Side-chain substitutions in a minibinder against the flagellar rod protein FlgB

The starting design was a helical minibinder of 94 residues that sat with its second and third helices against a largely helical surface of FlgB, a flagellar basal body rod protein from Deltaproteobacteria. All structures and binding outcomes described here were computed, and none was measured.

Target sequence: MKTDFTVSVLAKAMNLRLQKHSAIASNLANADTPGFRPRSVSFEESLQQAVERRDTRQLGGLQARIEITDDGVPRLDGNSVSVDKQMAEMTENSTVYSATAEFLRRKLGMIKRVIE

Starting binder sequence: DEEEKEEKIEKATKLFAKALEKIRDKAKKKGKLPLEDIEETYDEVEEEMEEEEKDEIYDDFIIYFAIFLNQGNVYKAKSVKESVKKFKKFLKNN

The two are predicted to dock like this:
């Protein structure tokens, strides 16, 4: 039986959120590293496009884009990480991850009930 | 037949909009994305769905709810309106 498309979407979204979490954690770990510029992870438009097309292949091959994006004017040491911004993004990312995981859990519970 | 399908789409769309507006309003009030309120709102939606509706629209609902959360600024009324429009279009193409 093919993997459920909804399960695939939710699982991919969670995977992408884990990648974003890793980037945010790295930015925070380098908040005092001279010359460091924060990395941002983007995937939302690509994910939405794959869903709108119901394209399982595009969804499975979807990769996050990682870009260097300053949080603001670099400090004298060239570091442009804003701890406040990165912490806010970490909190939001964790919340979206947890909500998405809950949706997946509920969907899997519904599938198990049907199969049984 | 065609009228019944349109009524189901409109009912599902209204339910989706209500859920997103509730999340936006609570997020604005708290100044942050409110995980407990998201879960509570979703529970209320599931209680309002009839079993027949769950078989037909549940997957589309959960996917687009997740997309809304993943797309960004939940505080904007325009973001809610655009998400609702996309959801309705997606249901019509099913």
């Amino acid at each position: 039986m093919k993997t459920d498309f909804t399960v695939s979407v939710l699982a991919k979204a969670m995977n992408l959120r884990l990648q974003k979490h890793s980037a945010i954690a790295s930015n925070l770990a380098n908040a005092d590293t001279p010359g460091f510029r924060p990395r941002s992870v983007s995937f939302e438009e690509s994910l939405q496009q794959a869903v709108e097309r119901r394209d399982t292949r595009q969804l499975g091959g979807l990769q996050a884009r990682i870009e260097i994006t300053d949080d603001g004017v670099p400090r004298l040491d060239g570091n442009s990480v804003s701890v406040d911004k990165q912490m806010a993004e970490m909190t939001e990312n964790s919340t979206v991850y947890s909500a998405t995981a809950e949706f997946l859990r509920r969907k899997l519970g519904m599938i198990k009930r049907v199969i049984e | 037949d065609e009228e019944e399908k349109e009524e189901k789409i409109e009912k599902a769309t209204k339910l989706f909009a209500k859920a997103l507006e509730k999340i936006r309003d609570k997020a604005k009030k708290k100044g942050k994305l409110p995980l407990e309120d998201i879960e509570e709102t979703y529970d209320e939606v599931e209680e309002e769905m009839e079993e027949e509706e769950k078989d037909e629209i549940y997957d589309d609902f959960i996917i687009y709810f997740a997309i809304f959360l993943n797309q960004g600024n939940v505080y904007k009324a325009k973001s809610v309106k655009e998400s609702v429009k996309k959801f309705k279009k997606f249901l019509k193409n099913n």

Binder helix 3 formed the center of the interface, placing Ile62, Phe65, Ala66 and Leu69 against target Phe103, and Ile63, Tyr64 and Ile67 against target Val51. Helix 2 ran along the target from Thr95 to Arg106, and the binder's C-terminal end reached a target loop at Arg54. Each variant was made from and compared with the baseline, the best design up to that point.

The first variant, D59E, lengthened a helix 3 aspartate that touched target Thr6, formed a salt bridge with Lys107 and lay near Asp4. Predicted binding was reduced. Glu59 kept the salt bridge, hydrogen-bonded to target Thr6 and reached Lys2, but binder Ile62 lost contact with target Phe103, which may have outweighed the polar gains.

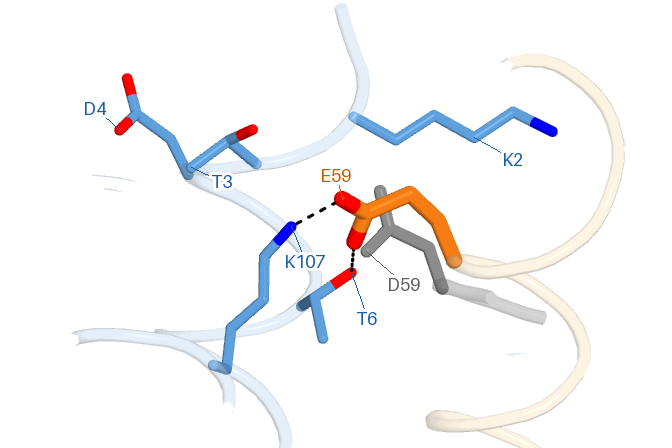
D59E beside target Lys2, Asp4, Thr6 and Lys107, with the old side chain in gray, the new one in orange and target residues in blue. These views use one predicted model apiece and draw its polar contacts as dashes; only those that persist from model to model count as bonds in the text.

L33S/N70R replaced a loop leucine resting on target Glu92 and Thr95, and a helix 3 asparagine hydrogen-bonded to target Arg17. The pair was predicted to weaken binding greatly. The binder could not be placed reliably, so its new contacts were unknown.

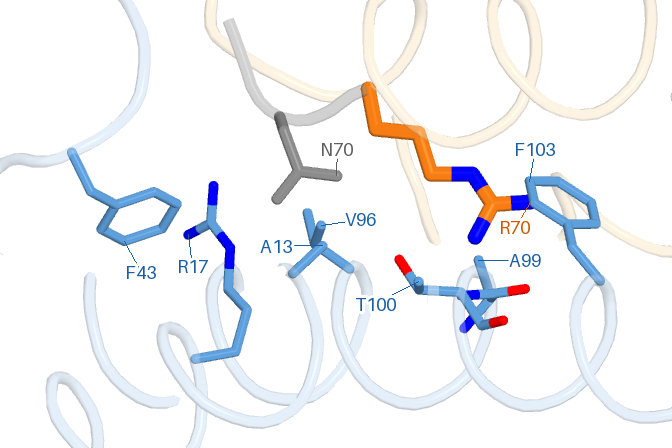
N70R overlaid on the baseline pose, near target Arg17, Phe43, Val96 and Thr100.

N70R alone changed the same partner of target Arg17 while retaining binder Leu33. The modelled interaction got weaker. Arg70 formed a salt bridge with target Glu44 but gave up the bonds to Arg17, plausibly because the positive charges repelled. The smaller loss suggested that L33S had added to the damage in the pair.

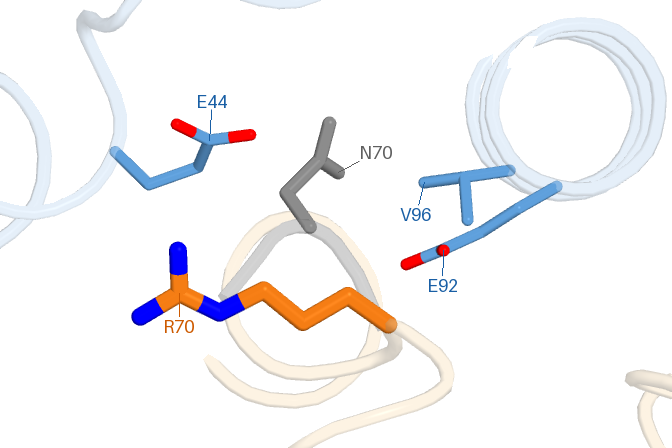
N70R with the baseline binder overlaid on the new pose, beside target Glu44, Glu92 and Val96.

D59Y/I62L/I63Y/L69K altered helix 3, where Asp59 paired with target Lys107, Ile62 touched target Leu10 and Phe103, Ile63 met target Phe5, Thr6 and Val51, and Leu69 lay on target Phe103. Predicted binding was sharply reduced, and no dependable pose emerged. Added bulk and charge on a hydrophobic face were likely causes, although no substitution could be singled out.

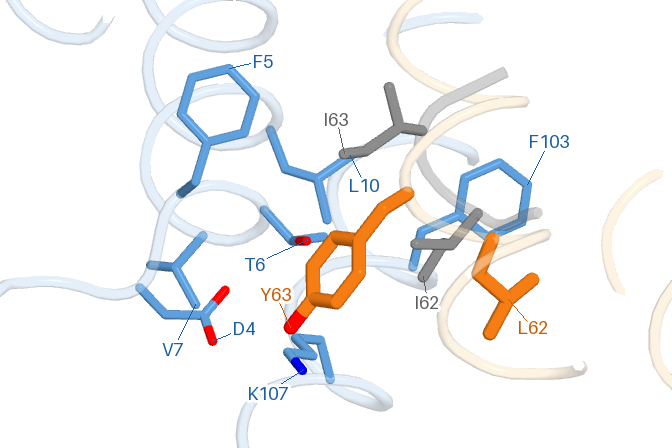
I63Y and I62L overlaid on the baseline pose, near target Phe5, Thr6, Leu10 and Phe103.

N70Q/F90Y changed the asparagine bonded to target Arg17 and a helix 4 phenylalanine lying against target Arg54. It was predicted to strengthen binding and became the baseline. Gln70 kept the bonds to Arg17 and added one to target Thr100, while Tyr90 hydrogen-bonded to Arg54 and also contacted target Val51 and Glu52. Binder Asp60 lost its salt bridge to Arg54. Both substitutions extended an existing contact, and either could have supplied the gain.

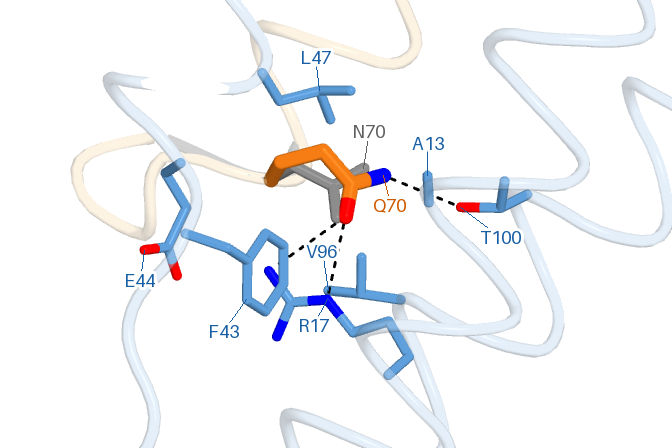
N70Q among target Ala13, Arg17, Phe43 and Thr100.

E46W/I63Q/Q71Y/N94W replaced a helix 2 glutamate paired with target Arg106, the central Ile63, a glutamine bonded to target Gln48 and the terminal asparagine beside target Arg54. The set was predicted to be strongly deleterious. The binder shifted, Trp46 found no stable partner, and Gln63 lay against target Thr6 and Lys107, while Tyr71 and Trp94 stayed by their original partners. Losing the hydrophobic contact of position 63 with target Phe5 and Val51 may have contributed.

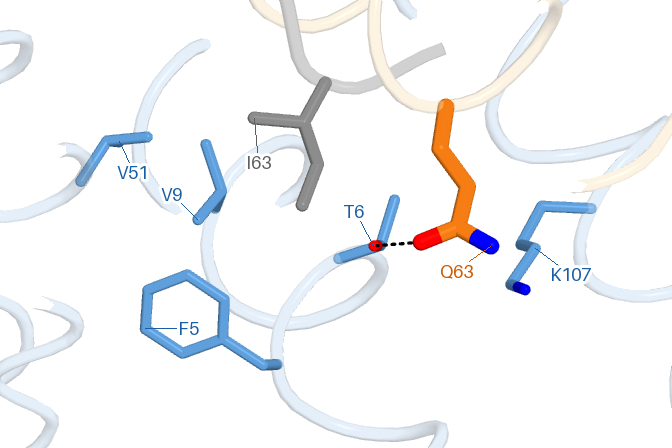
I63Q near target Phe5, Thr6, Val9, Val51 and Lys107.

E46L removed the same glutamate's salt bridge to target Arg106. Predicted binding was essentially unchanged, and the baseline was kept. Leu46 made no lasting contact, so the bridge appeared dispensable, perhaps because binder Asp43 also paired with Arg106.

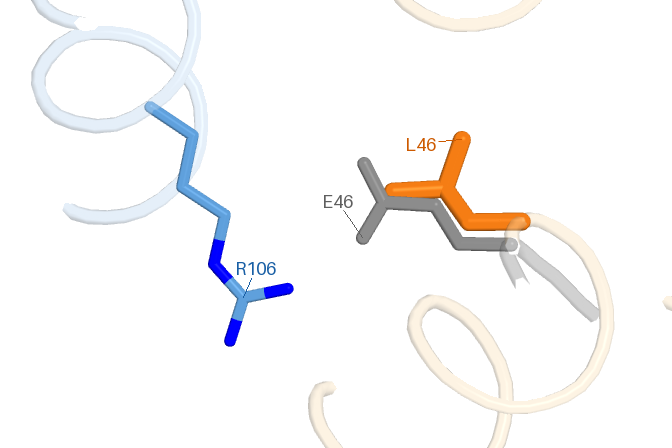
E46L beside target Arg106.

L35A/Y58G shortened a helix 2 leucine on target Ser98 and Ala99 and removed a helix 3 tyrosine on target Met110. The modelled interaction got weaker. Ala35 only grazed the target, Gly58 had no stable contact, and binder Ile62 and Leu69 came away from target Phe103. Lost packing or a helix loosened by glycine could explain this.

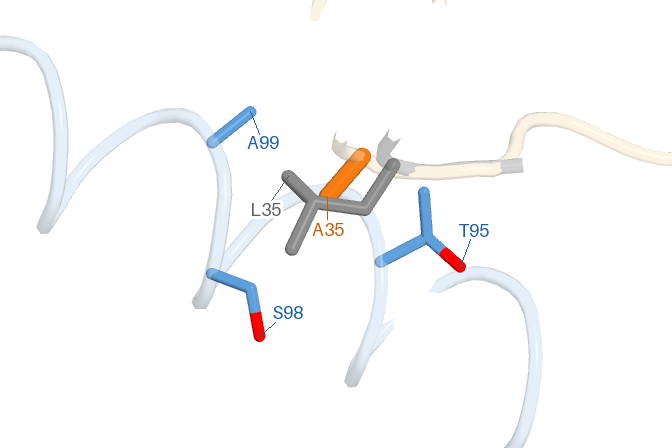
L35A facing target Thr95, Ser98 and Ala99.

L35Y/E39Y/Y90H/N93L changed that leucine again, along with a helix 2 glutamate close to target Glu102 and two helix 4 residues hydrogen-bonded to target Arg54. Predicted binding was greatly reduced. Tyr35 contacted target Thr95 and Ser98, and Tyr39 met target Ser98 and Glu102. His90 still bonded to Arg54 but lost target Val51 and Glu52, and Leu93 disengaged. The thinner contact around the target loop was one possible cause.

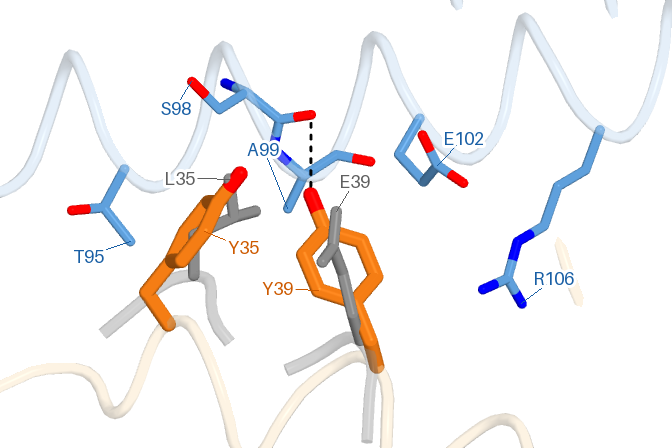
L35Y and E39Y along target Thr95, Ser98, Ala99 and Glu102.

D43N/G72M neutralized the helix 2 aspartate paired with target Arg106 and enlarged a loop glycine that brushed target Glu92. It was predicted to weaken binding. Asn43 held Arg106 by a hydrogen bond alone, and Met72 scarcely reached target Lys20 and Glu92. The lost salt bridge probably mattered, although the loop may also have needed glycine's flexibility.

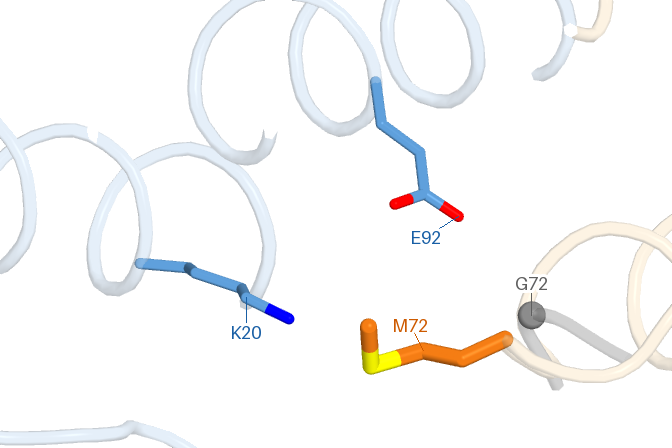
G72M near target Lys20 and Glu92.

I67L reshaped a helix 3 side chain lying against target Gln48 and Val51. Predicted binding was improved, and the substitution was carried forward. Leu67 kept those contacts and added target Leu47, while binder Ile63 gained target Val9. Leucine's branching apparently fitted this surface better, even though binder Gln71 lost its bond to Gln48.

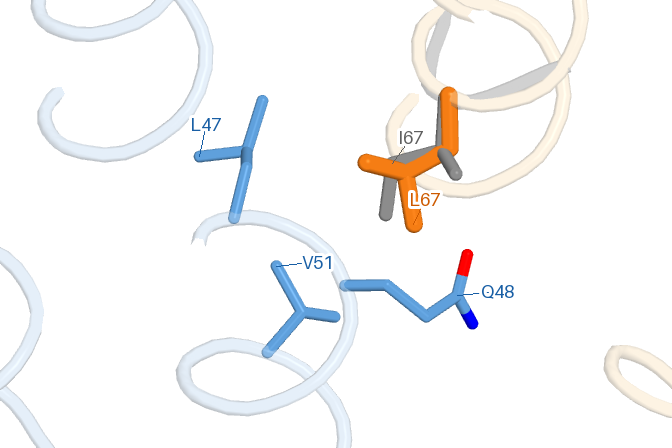
I67L against target Leu47, Gln48 and Val51.

N94Q lengthened the terminal residue, which hydrogen-bonded to target Arg54 in this baseline. It was predicted to be neutral and was not adopted. Gln94 made only glancing contact with Arg54, suggesting that the terminal bond contributed little.

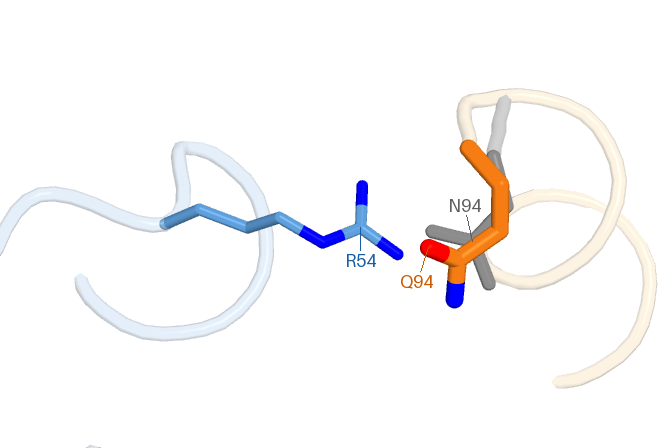
N94Q beside target Arg54.

E39K/E46L/I62T/N94Q changed the binder residues facing target Glu102, Arg106, Phe103 and Arg54, respectively. The modelled interaction got stronger, and all four substitutions entered the baseline. Lys39 lay against Glu102, Thr62 against Phe103 and Gln94 against Arg54, while Leu46 had no stable partner. Because E46L and N94Q had each been neutral alone, E39K or I62T was the likelier source. Relief of repulsion between binder Glu39 and target Glu102 was plausible, although no salt bridge formed.

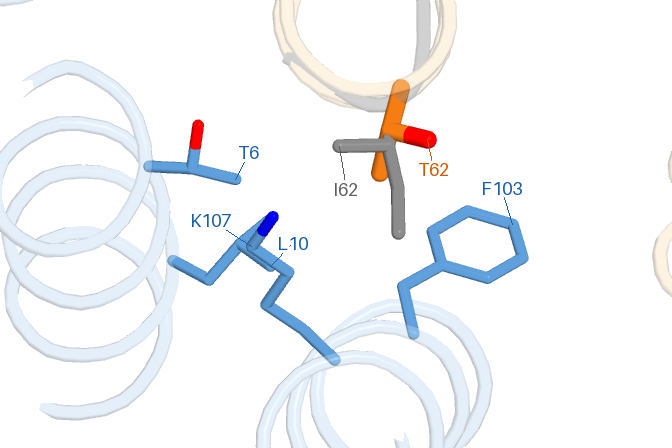
I62T among target Thr6, Leu10, Phe103 and Lys107.

L33D/D43L/Y90F/N93Y replaced a leucine now only grazing target Thr95, the aspartate paired with target Arg106, and the helix 4 partners of target Arg54. It was predicted to be highly deleterious. Asp33 had no stable contact, Leu43 and Tyr93 only brushed the target, and Phe90 kept its packing and backbone bond but lost the hydroxyl's hydrogen bond. Binder Tyr42 also left Arg106. Poorer engagement of both arginines probably contributed.

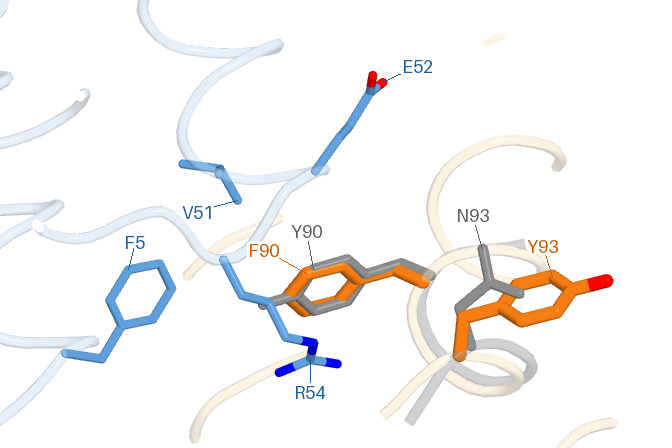
Y90F and N93Y near target Phe5, Val51, Glu52 and Arg54.

L33S/Y58W changed the leucine near target Thr95 and the tyrosine on target Met110. Predicted binding was reduced. Ser33 made no lasting contact, whereas Trp58 kept Met110 and added target Lys107. These contacts did not explain the loss, although every variant that replaced binder Leu33 had fared worse.

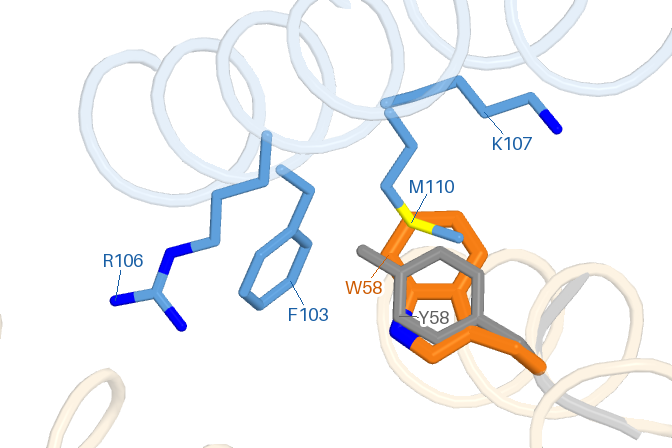
Y58W near target Phe103, Arg106, Lys107 and Met110.

E47D shortened a helix 2 glutamate that had no persistent contact with the target. Predicted binding was about the same, and the baseline stood. Asp47 likewise stayed out of the interface.

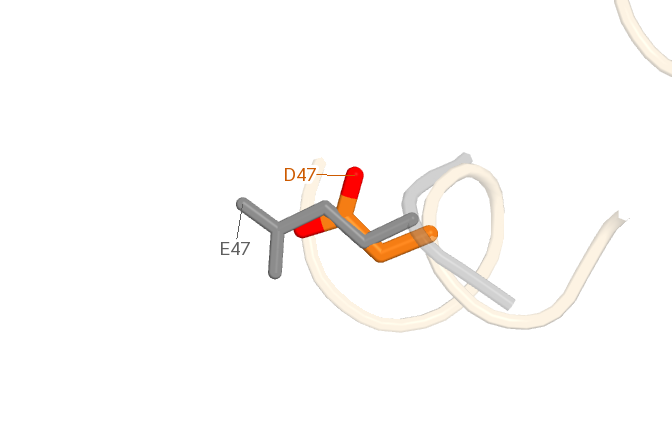
E47D, with no target residue close enough to be drawn.

The best design overall carried E39K/E46L/I62T/I67L/N70Q/F90Y/N94Q. It was predicted to bind far more strongly than the starting design, and its interface was modelled with confidence.

Final binder sequence: DEEEKEEKIEKATKLFAKALEKIRDKAKKKGKLPLEDIKETYDEVLEEMEEEEKDEIYDDFTIYFALFLQQGNVYKAKSVKESVKKFKKYLKNQ

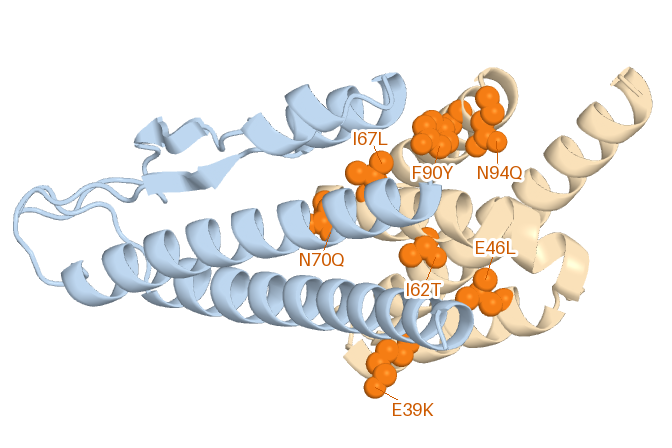
The final complex, with the target in pale blue, the binder in pale orange and side chains that differ from the start as orange spheres.

Taken together, the predictions favored a largely hydrophobic center, with binder Ile63, Tyr64 and Leu67 around target Val51, and binder Tyr42, Phe65 and Leu69 on target Phe103, where threonine was acceptable at position 62. Binder Leu35 and Tyr58 extended this packing to target Ala99 and Met110. Around the center, the favored polar residues were Gln70 for target Arg17 and Thr100, Tyr90 and Asn93 for target Arg54, Asp43 for target Arg106, and lysine in place of an acid at position 39 opposite target Glu102, although most of these preferences came from combined substitutions. Binder positions 46, 47 and 94 tolerated the single substitutions tried. The predictions disfavored arginine at 70 and glutamate at 59 and, less certainly, replacing Leu33, trimming positions 35 and 58, neutralizing Asp43, or putting polar or bulky side chains at 63 and 69.